User: My nanobody covers a surface of helices, strands and a loop on a NIPSNAP family protein from Rhodococcus.

Target: MIYEIREYVAVPGKLSAIIDFFTNHTARMFKRYDMELISAGHTLIGEHSFGELVYTVRFANLAELENKWSQMLADPEWQQAFAAAESDGPLIRTMRRRVIDGSSIEEAP

Starting binder: EVQLVESGGGLVQAGGSLRLSCVASGINLQLISLAWYRQPPGNERDWVATISGDKAFYADSVKGRFTVSRDNAKNTLYLQMNSLEPEDTATYYCWDYFFSIWGQGTLVTVSS

The predicted pose of the binder on its target:
Amino acid sequence: MIYEIREYVAVPGKLSAIIDFFTNHTARMFKRYDMELISAGHTLIGEHSFGELVYTVRFANLAELENKWSQMLADPEWQQAFAAAESDGPLIRTMRRRVIDGSSIEEAP
Amino acid sequence: EVQLVESGGGLVQAGGSLRLSCVASGINLQLISLAWYRQPPGNERDWVATISGDKAFYADSVKGRFTVSRDNAKNTLYLQMNSLEPEDTATYYCWDYFFSIWGQGTLVTVSS
Repeated sequence: MIYEIREYVAVPGKLSAIIDFFTNHTARMFKRYDMELISAGHTLIGEHSFGELVYTVRFANLAELENKWSQMLADPEWQQAFAAAESDGPLIRTMRRRVIDGSSIEEAP
Repeated sequence: EVQLVESGGGLVQAGGSLRLSCVASGINLQLISLAWYRQPPGNERDWVATISGDKAFYADSVKGRFTVSRDNAKNTLYLQMNSLEPEDTATYYCWDYFFSIWGQGTLVTVSS
């Protein structure tokens, strides 16, 4: 299995809007497209404390990752919700992602 | 594979204009949010402009001088830069929000 970690640094004052969008729309889309959410939270201690949403999604491989994200991004419900959320400007200042291979690590759950 | 390639940079005199292009491959631009960033020499990358849906947003330092637009048929993002100032000298990057992909950058130098 592979794991994609995404770290979303909010535009100042927009963290609550990102969390609301995630809980109201993104998480529902993950269920719709069978994208397994492993963890989600905002950074308490770190470089972007109280200004960053972090979550991890699990996939079988890179082809599945690309295919499922592409389907989600093409969903009209998600597109409409995202456009509405950014009606007053971008929510995200920057985002970092990494995809890690968990297959060589012990202690599978 | 998603790729972003910037072009259109160069040397221009203060008060001049340039148009930058960012050509995307491997993804449909109308499905994602895209932004322009710039990195002045010896500094961090600064946000310049974002296009999200049909709306464009600008940093205060470029508002009224820069215009971002998108051509979905060509899968290309544009940055029209007018009334250029020496402070606009930077490497300009196109950035895709959803996959956090950066282009290689295109250098803009504004001489006084």

How should I read the variants?

Model: Structures and binding changes alike come from computation, not measurement. Each variant is compared with the parent sequence, the best design so far. Numbering is sequential along each chain, not an antibody scheme.

User: Evaluate the effect of S52G+F98I+S100D on affinity.

Model: Predicted affinity falls sharply. In the parent sequence, Ser52 hydrogen-bonds to target Glu86, Phe98 rests on target Leu73 and Trp78, and Ser100 bonds to the target's Met95 backbone. The variant cannot be placed reliably, so its contacts are unknown, and no single mutation can be blamed.

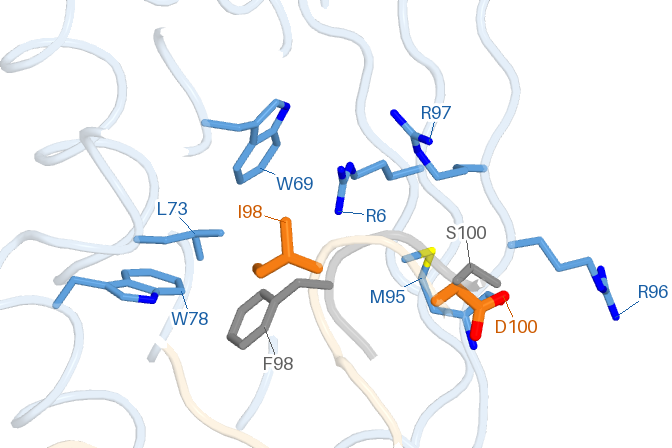
F98I and S100D near target Arg6, Leu73, Trp78 and Met95, with old side chains gray, new ones orange and target residues blue. Each close-up shows one of several predicted models, with close polar atoms joined by dashes; the description keeps to bonds found in a majority of the models.

User: Weaker or stronger: the binder with F57H?

Model: Weaker, as modelled. Phe57 in CDR2 lies across the target's Asp88, Gly89 and Pro90. Histidine instead bonds to the backbone of target Glu86 and Ser87, while binder Ser33 and Ser52 lose their bonds to Glu86. The new polar contacts apparently don't repay those losses.

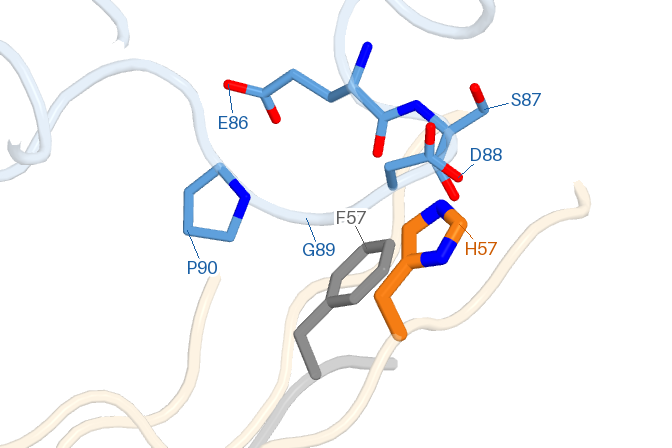
F57H beside target Glu86 through Pro90.

User: True or false: L29Y strengthens binding.

Model: True, predicted binding improves. Leu29 in CDR1 has no consistent partner, whereas tyrosine reaches target Ser70, Leu73 and Ala74, probably because its longer, flat side chain can lie against the helix. L29Y enters the parent sequence.

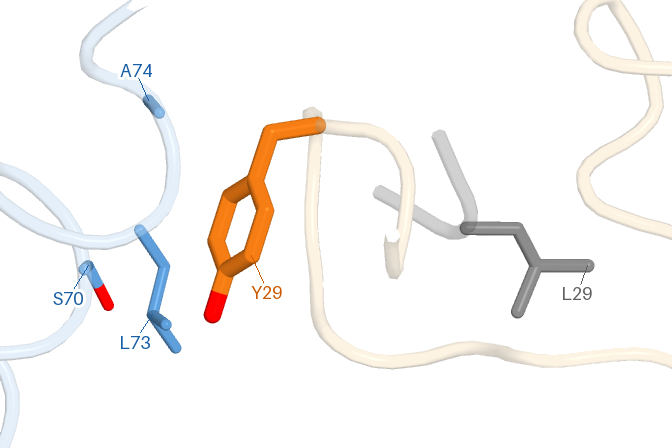
L29Y near target Ser70, Leu73 and Ala74, with the old binder overlaid on the new pose.

User: True or false: compared with the parent sequence, I32L+S33D+S100D changes binding very little.

Model: False; modelled binding deteriorates greatly. Binder residue 32 leaves target Gln79 and Ala83, Asp33 puts a negative charge beside target Glu86 where serine offered a hydrogen bond, and Asp100 lacks serine's bond to target Met95. Any of these could contribute.

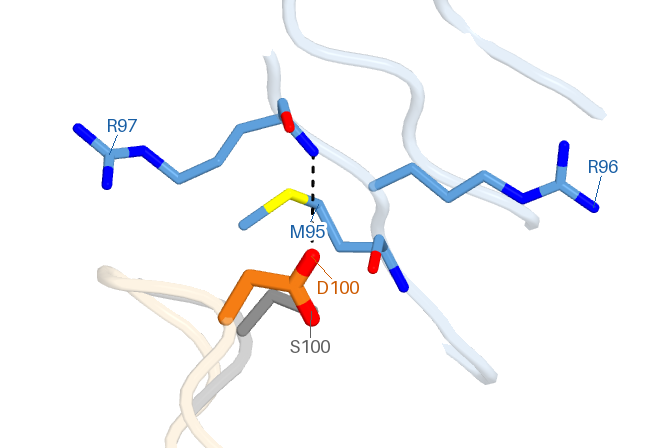
S100D beside target Met95, Arg96 and Arg97.

User: What does Y29A do to affinity?

Model: Computed affinity drops steeply. Alanine appears too short to reach target Ser70, Leu73 and Ala74, and binder Ile32 also loses touch with target Gln79.

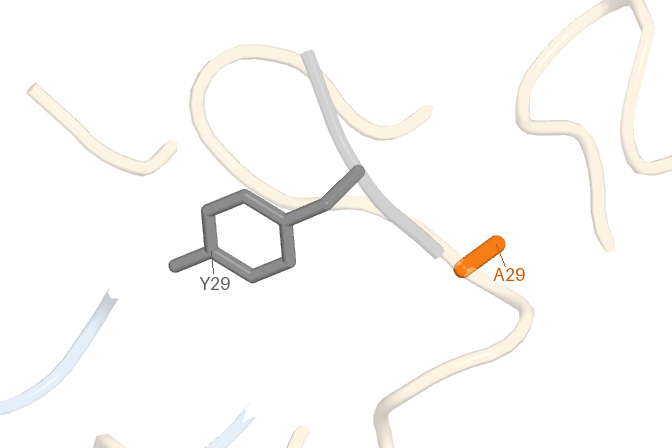
Y29A, with the old binder overlaid on the new pose.

User: Is I32V+Y97R+F99P weaker or stronger?

Model: Weaker, by prediction. Val32 keeps target Gln79 but loses Ala83. In CDR3, Arg97 trades tyrosine's contacts with target Tyr8 and Ile92 for a salt bridge to target Glu86, while Pro99 gives up target Leu73 and only grazes the surface. This variant alone cannot separate their effects.

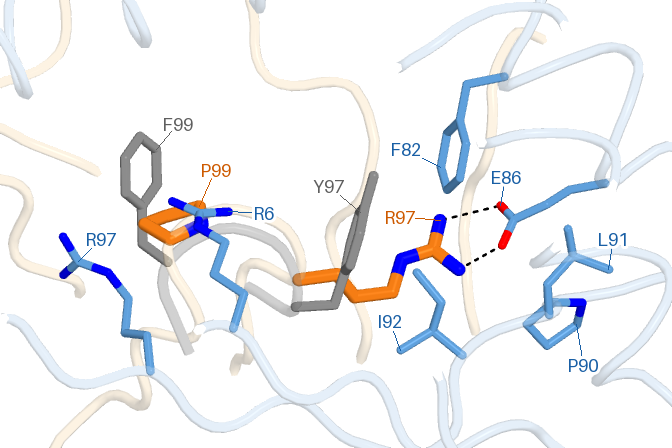
Y97R and F99P near target Arg6, Phe82, Glu86 and Ile92.

User: True or false: Y29K strengthens binding.

Model: False; predicted binding gets much weaker. Lysine is long, yet holds none of tyrosine's contacts with target Ser70, Leu73 and Ala74. That patch seems to suit a ring better than a flexible, charged chain.

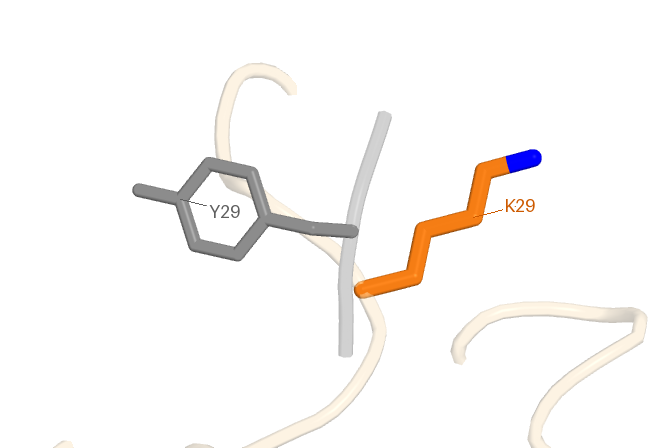
Y29K, with the old binder superposed on the new pose.

User: True or false: F57K makes little difference.

Model: False; binding is expected to deteriorate badly. Lysine stays on the target loop and bonds to its Ser87 backbone, but both it and binder Thr50 are off target Pro90. Binder Ser52 also releases target Glu86. Histidine shares these losses, suggesting that phenylalanine on the proline helps seat CDR2.

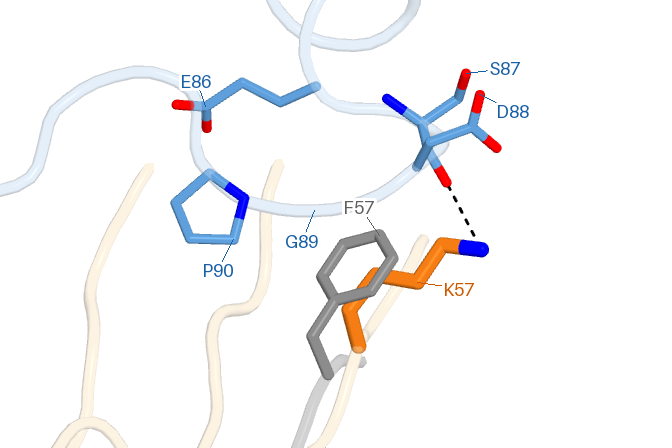
F57K beside target Glu86 through Pro90.

User: Evaluate the effect of F99Y on affinity.

Model: No discernible effect is predicted. Either ring at this CDR3 position leans on target Leu73, and the added hydroxyl gains no evident partner. The parent sequence keeps Phe99.

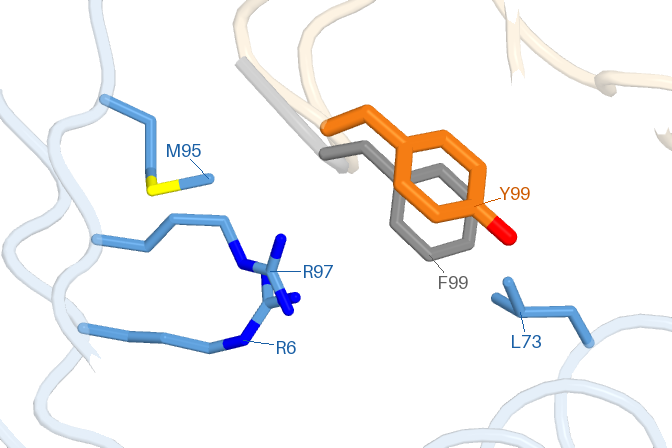
F99Y near target Arg6, Leu73, Met95 and Arg97.

User: Weaker or stronger with I32Q?

Model: Weaker, as computed. Ile32 in CDR1 touches target Gln79 and Ala83, but glutamine retains only Gln79. A polar amide is probably a poorer match for alanine's methyl group.

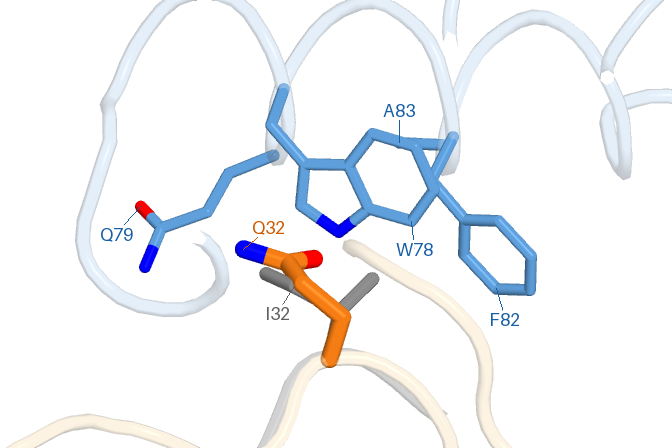
I32Q near target Trp78, Gln79, Phe82 and Ala83.

User: True or false: I32G improves binding.

Model: False; modelled binding weakens severely. Glycine loses target Gln79 and Ala83 and merely brushes Phe82, while binder Ser33 loses its bond to target Glu86. Removing the side chain likely leaves a gap and loosens CDR1.

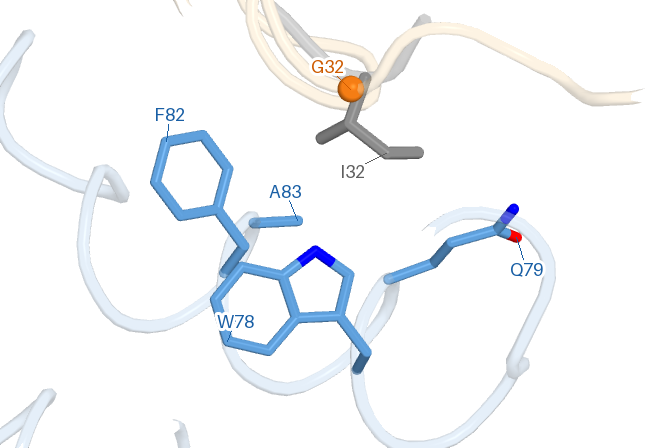
I32G near target Trp78, Gln79, Phe82 and Ala83.

User: True or false: F98I alone changes binding very little.

Model: False; predicted binding deteriorates. Isoleucine preserves the backbone hydrogen bond to target Arg6 and contact with target Leu73 and Trp78, but no longer nestles against Arg6 or Trp69. The broader phenyl ring presumably fills this largely hydrophobic site better.

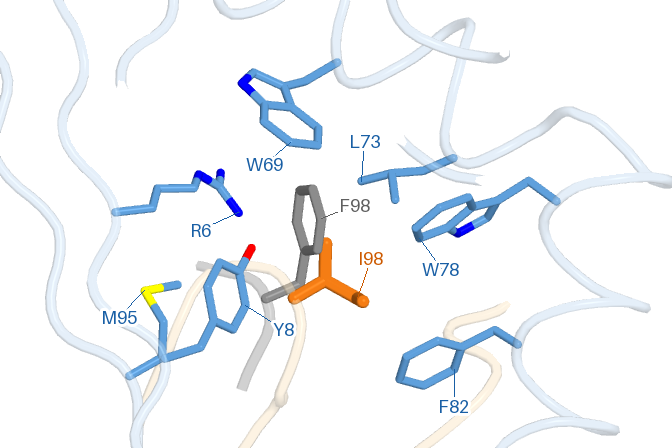
F98I among target Arg6, Trp69, Leu73 and Trp78.

User: How does W95K affect affinity?

Model: Computed affinity decreases drastically. Trp95 in CDR3 lies against Thr94 on a target strand. The lysine variant has no dependable placement, so it is only an inference that a broad aromatic surface is needed here.

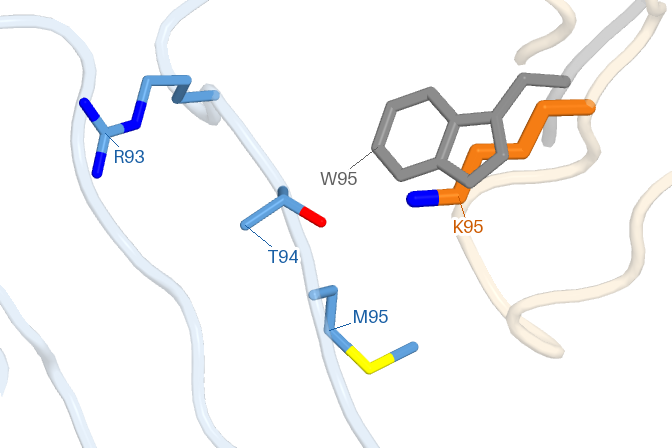
W95K beside target Arg93, Thr94 and Met95.

User: Weaker or stronger: Y97R alone?

Model: Stronger, by prediction. Tyrosine's packing against target Tyr8, Phe82 and Ile92 gives way to a salt bridge with target Glu86, and binder Phe98 picks up Phe82. The charge pairing plausibly outweighs binder Ser33's lost bond to Glu86. This points to I32V, F99P or the combination as the earlier problem. Y97R joins the parent sequence.

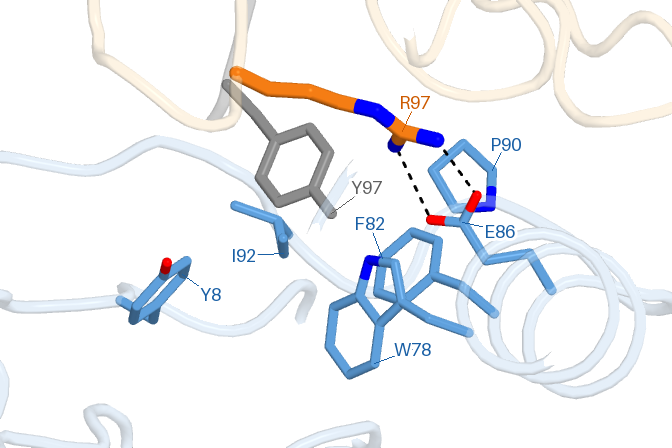
Y97R near target Tyr8, Phe82, Glu86 and Ile92.

User: True or false: K55Y strengthens binding.

Model: False; expected binding is far weaker. Lys55 in CDR2 bonds to the target's Ser87 backbone, whereas tyrosine settles on target Ala83. The binder shifts, and its framework Tyr37 loses a bond to the target's Arg93 backbone. Lysine may help fix the orientation.

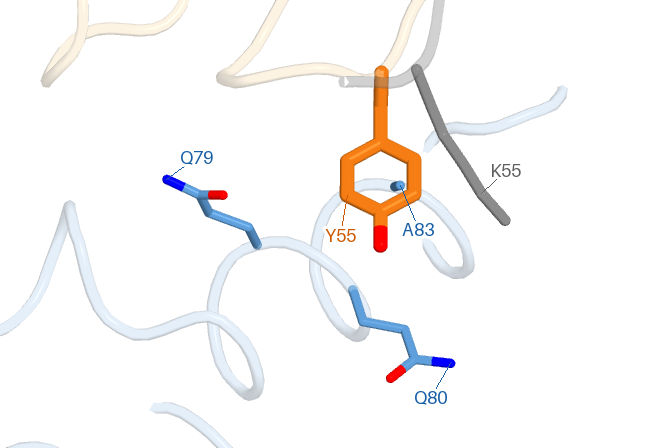
K55Y near target Gln79, Gln80 and Ala83, with the old binder overlaid on the new pose.

User: True or false: Y29H+G53Y+S100E leaves binding about the same.

Model: False; modelled binding deteriorates sharply. Binder residue 29 exchanges target Leu73 and Gln79 for Ser70, and Glu100 lacks serine's bond to the target's Met95 backbone. Tyr53 in CDR2 gains target Gln79, Phe82 and a bond to the Leu73 backbone, but binder Lys55 releases target Ser87. The individual effects remain unresolved.

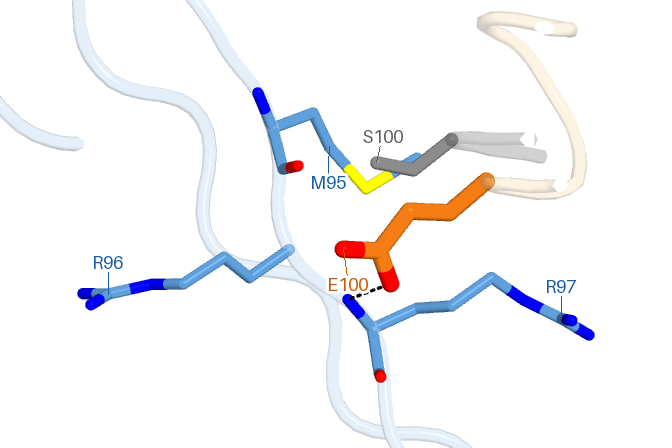
S100E beside target Met95, Arg96 and Arg97.

User: Evaluate the effect of G53L+R97L+F99W on affinity.

Model: Predicted affinity increases. Where glycine hardly reaches target Ala83, Leu53 contacts both it and Gln79. Leu97 surrenders the salt bridge but meets target Ile92, and Trp99 adds target Glu66 to Trp69 and Leu73. Broader nonpolar packing may explain the gain, though no mutation earns separate credit. All three are carried forward.

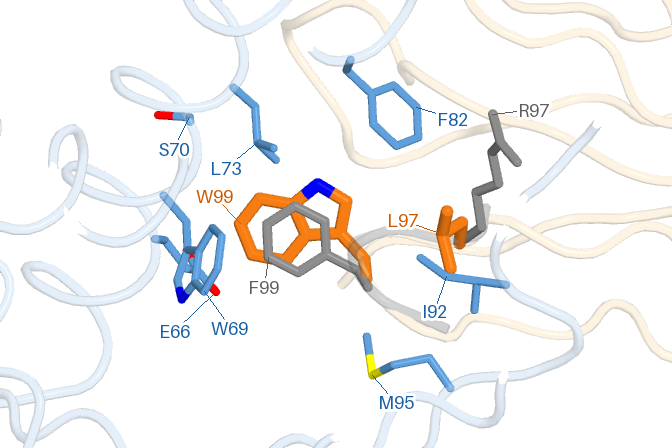
F99W and R97L near target Glu66, Trp69, Leu73 and Ile92.

User: Which design is best overall?

Model: The one carrying L29Y+G53L+Y97L+F99W relative to the start. It is predicted to bind far better than the starting nanobody, with a confidently modelled interface.

Its sequence: EVQLVESGGGLVQAGGSLRLSCVASGINYQLISLAWYRQPPGNERDWVATISLDKAFYADSVKGRFTVSRDNAKNTLYLQMNSLEPEDTATYYCWDLFWSIWGQGTLVTVSS

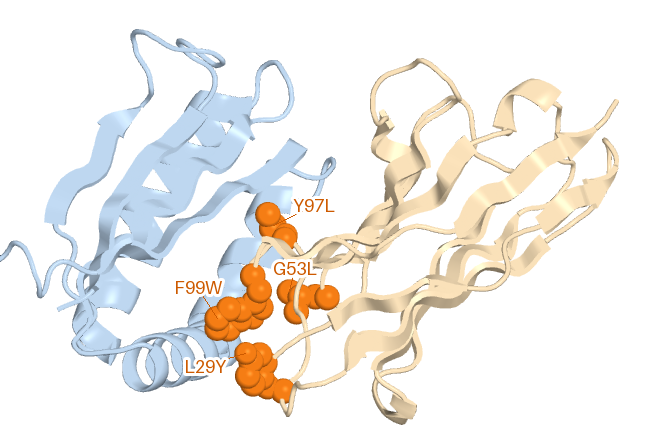
The final complex, with the target pale blue, the binder pale orange and side chains that differ from the start as orange spheres.

User: What does this target want from a binder?

Model: The predictions favor hydrophobic and aromatic coverage of the target's helices: binder Tyr29 near target Ser70, Ile32 and Phe98 against target Leu73, Trp78 and Phe82, and an aromatic residue at binder position 99. Leu53 fits beside target Gln79 and Ala83, though it appears only in combination. Binder position 97 accepts arginine paired with target Glu86 or, alongside Leu53 and Trp99, leucine against target Ile92.

Around the target's loop, they favor keeping binder Phe57 on Pro90, Lys55 bonded to the Ser87 backbone and Ser52 bonded to Glu86. Along the target strand from Arg93 to Met95, they favor binder Trp95 for packing, with Tyr37 and Ser100 hydrogen-bonding to the backbone.

They disfavor alanine or lysine at binder position 29, glycine or glutamine at 32, tyrosine at 55, histidine or lysine at 57, and loss of the rings at 95 and 98. Acidic residues at 33 and 100 are suspect too, although that evidence comes only from combined mutations.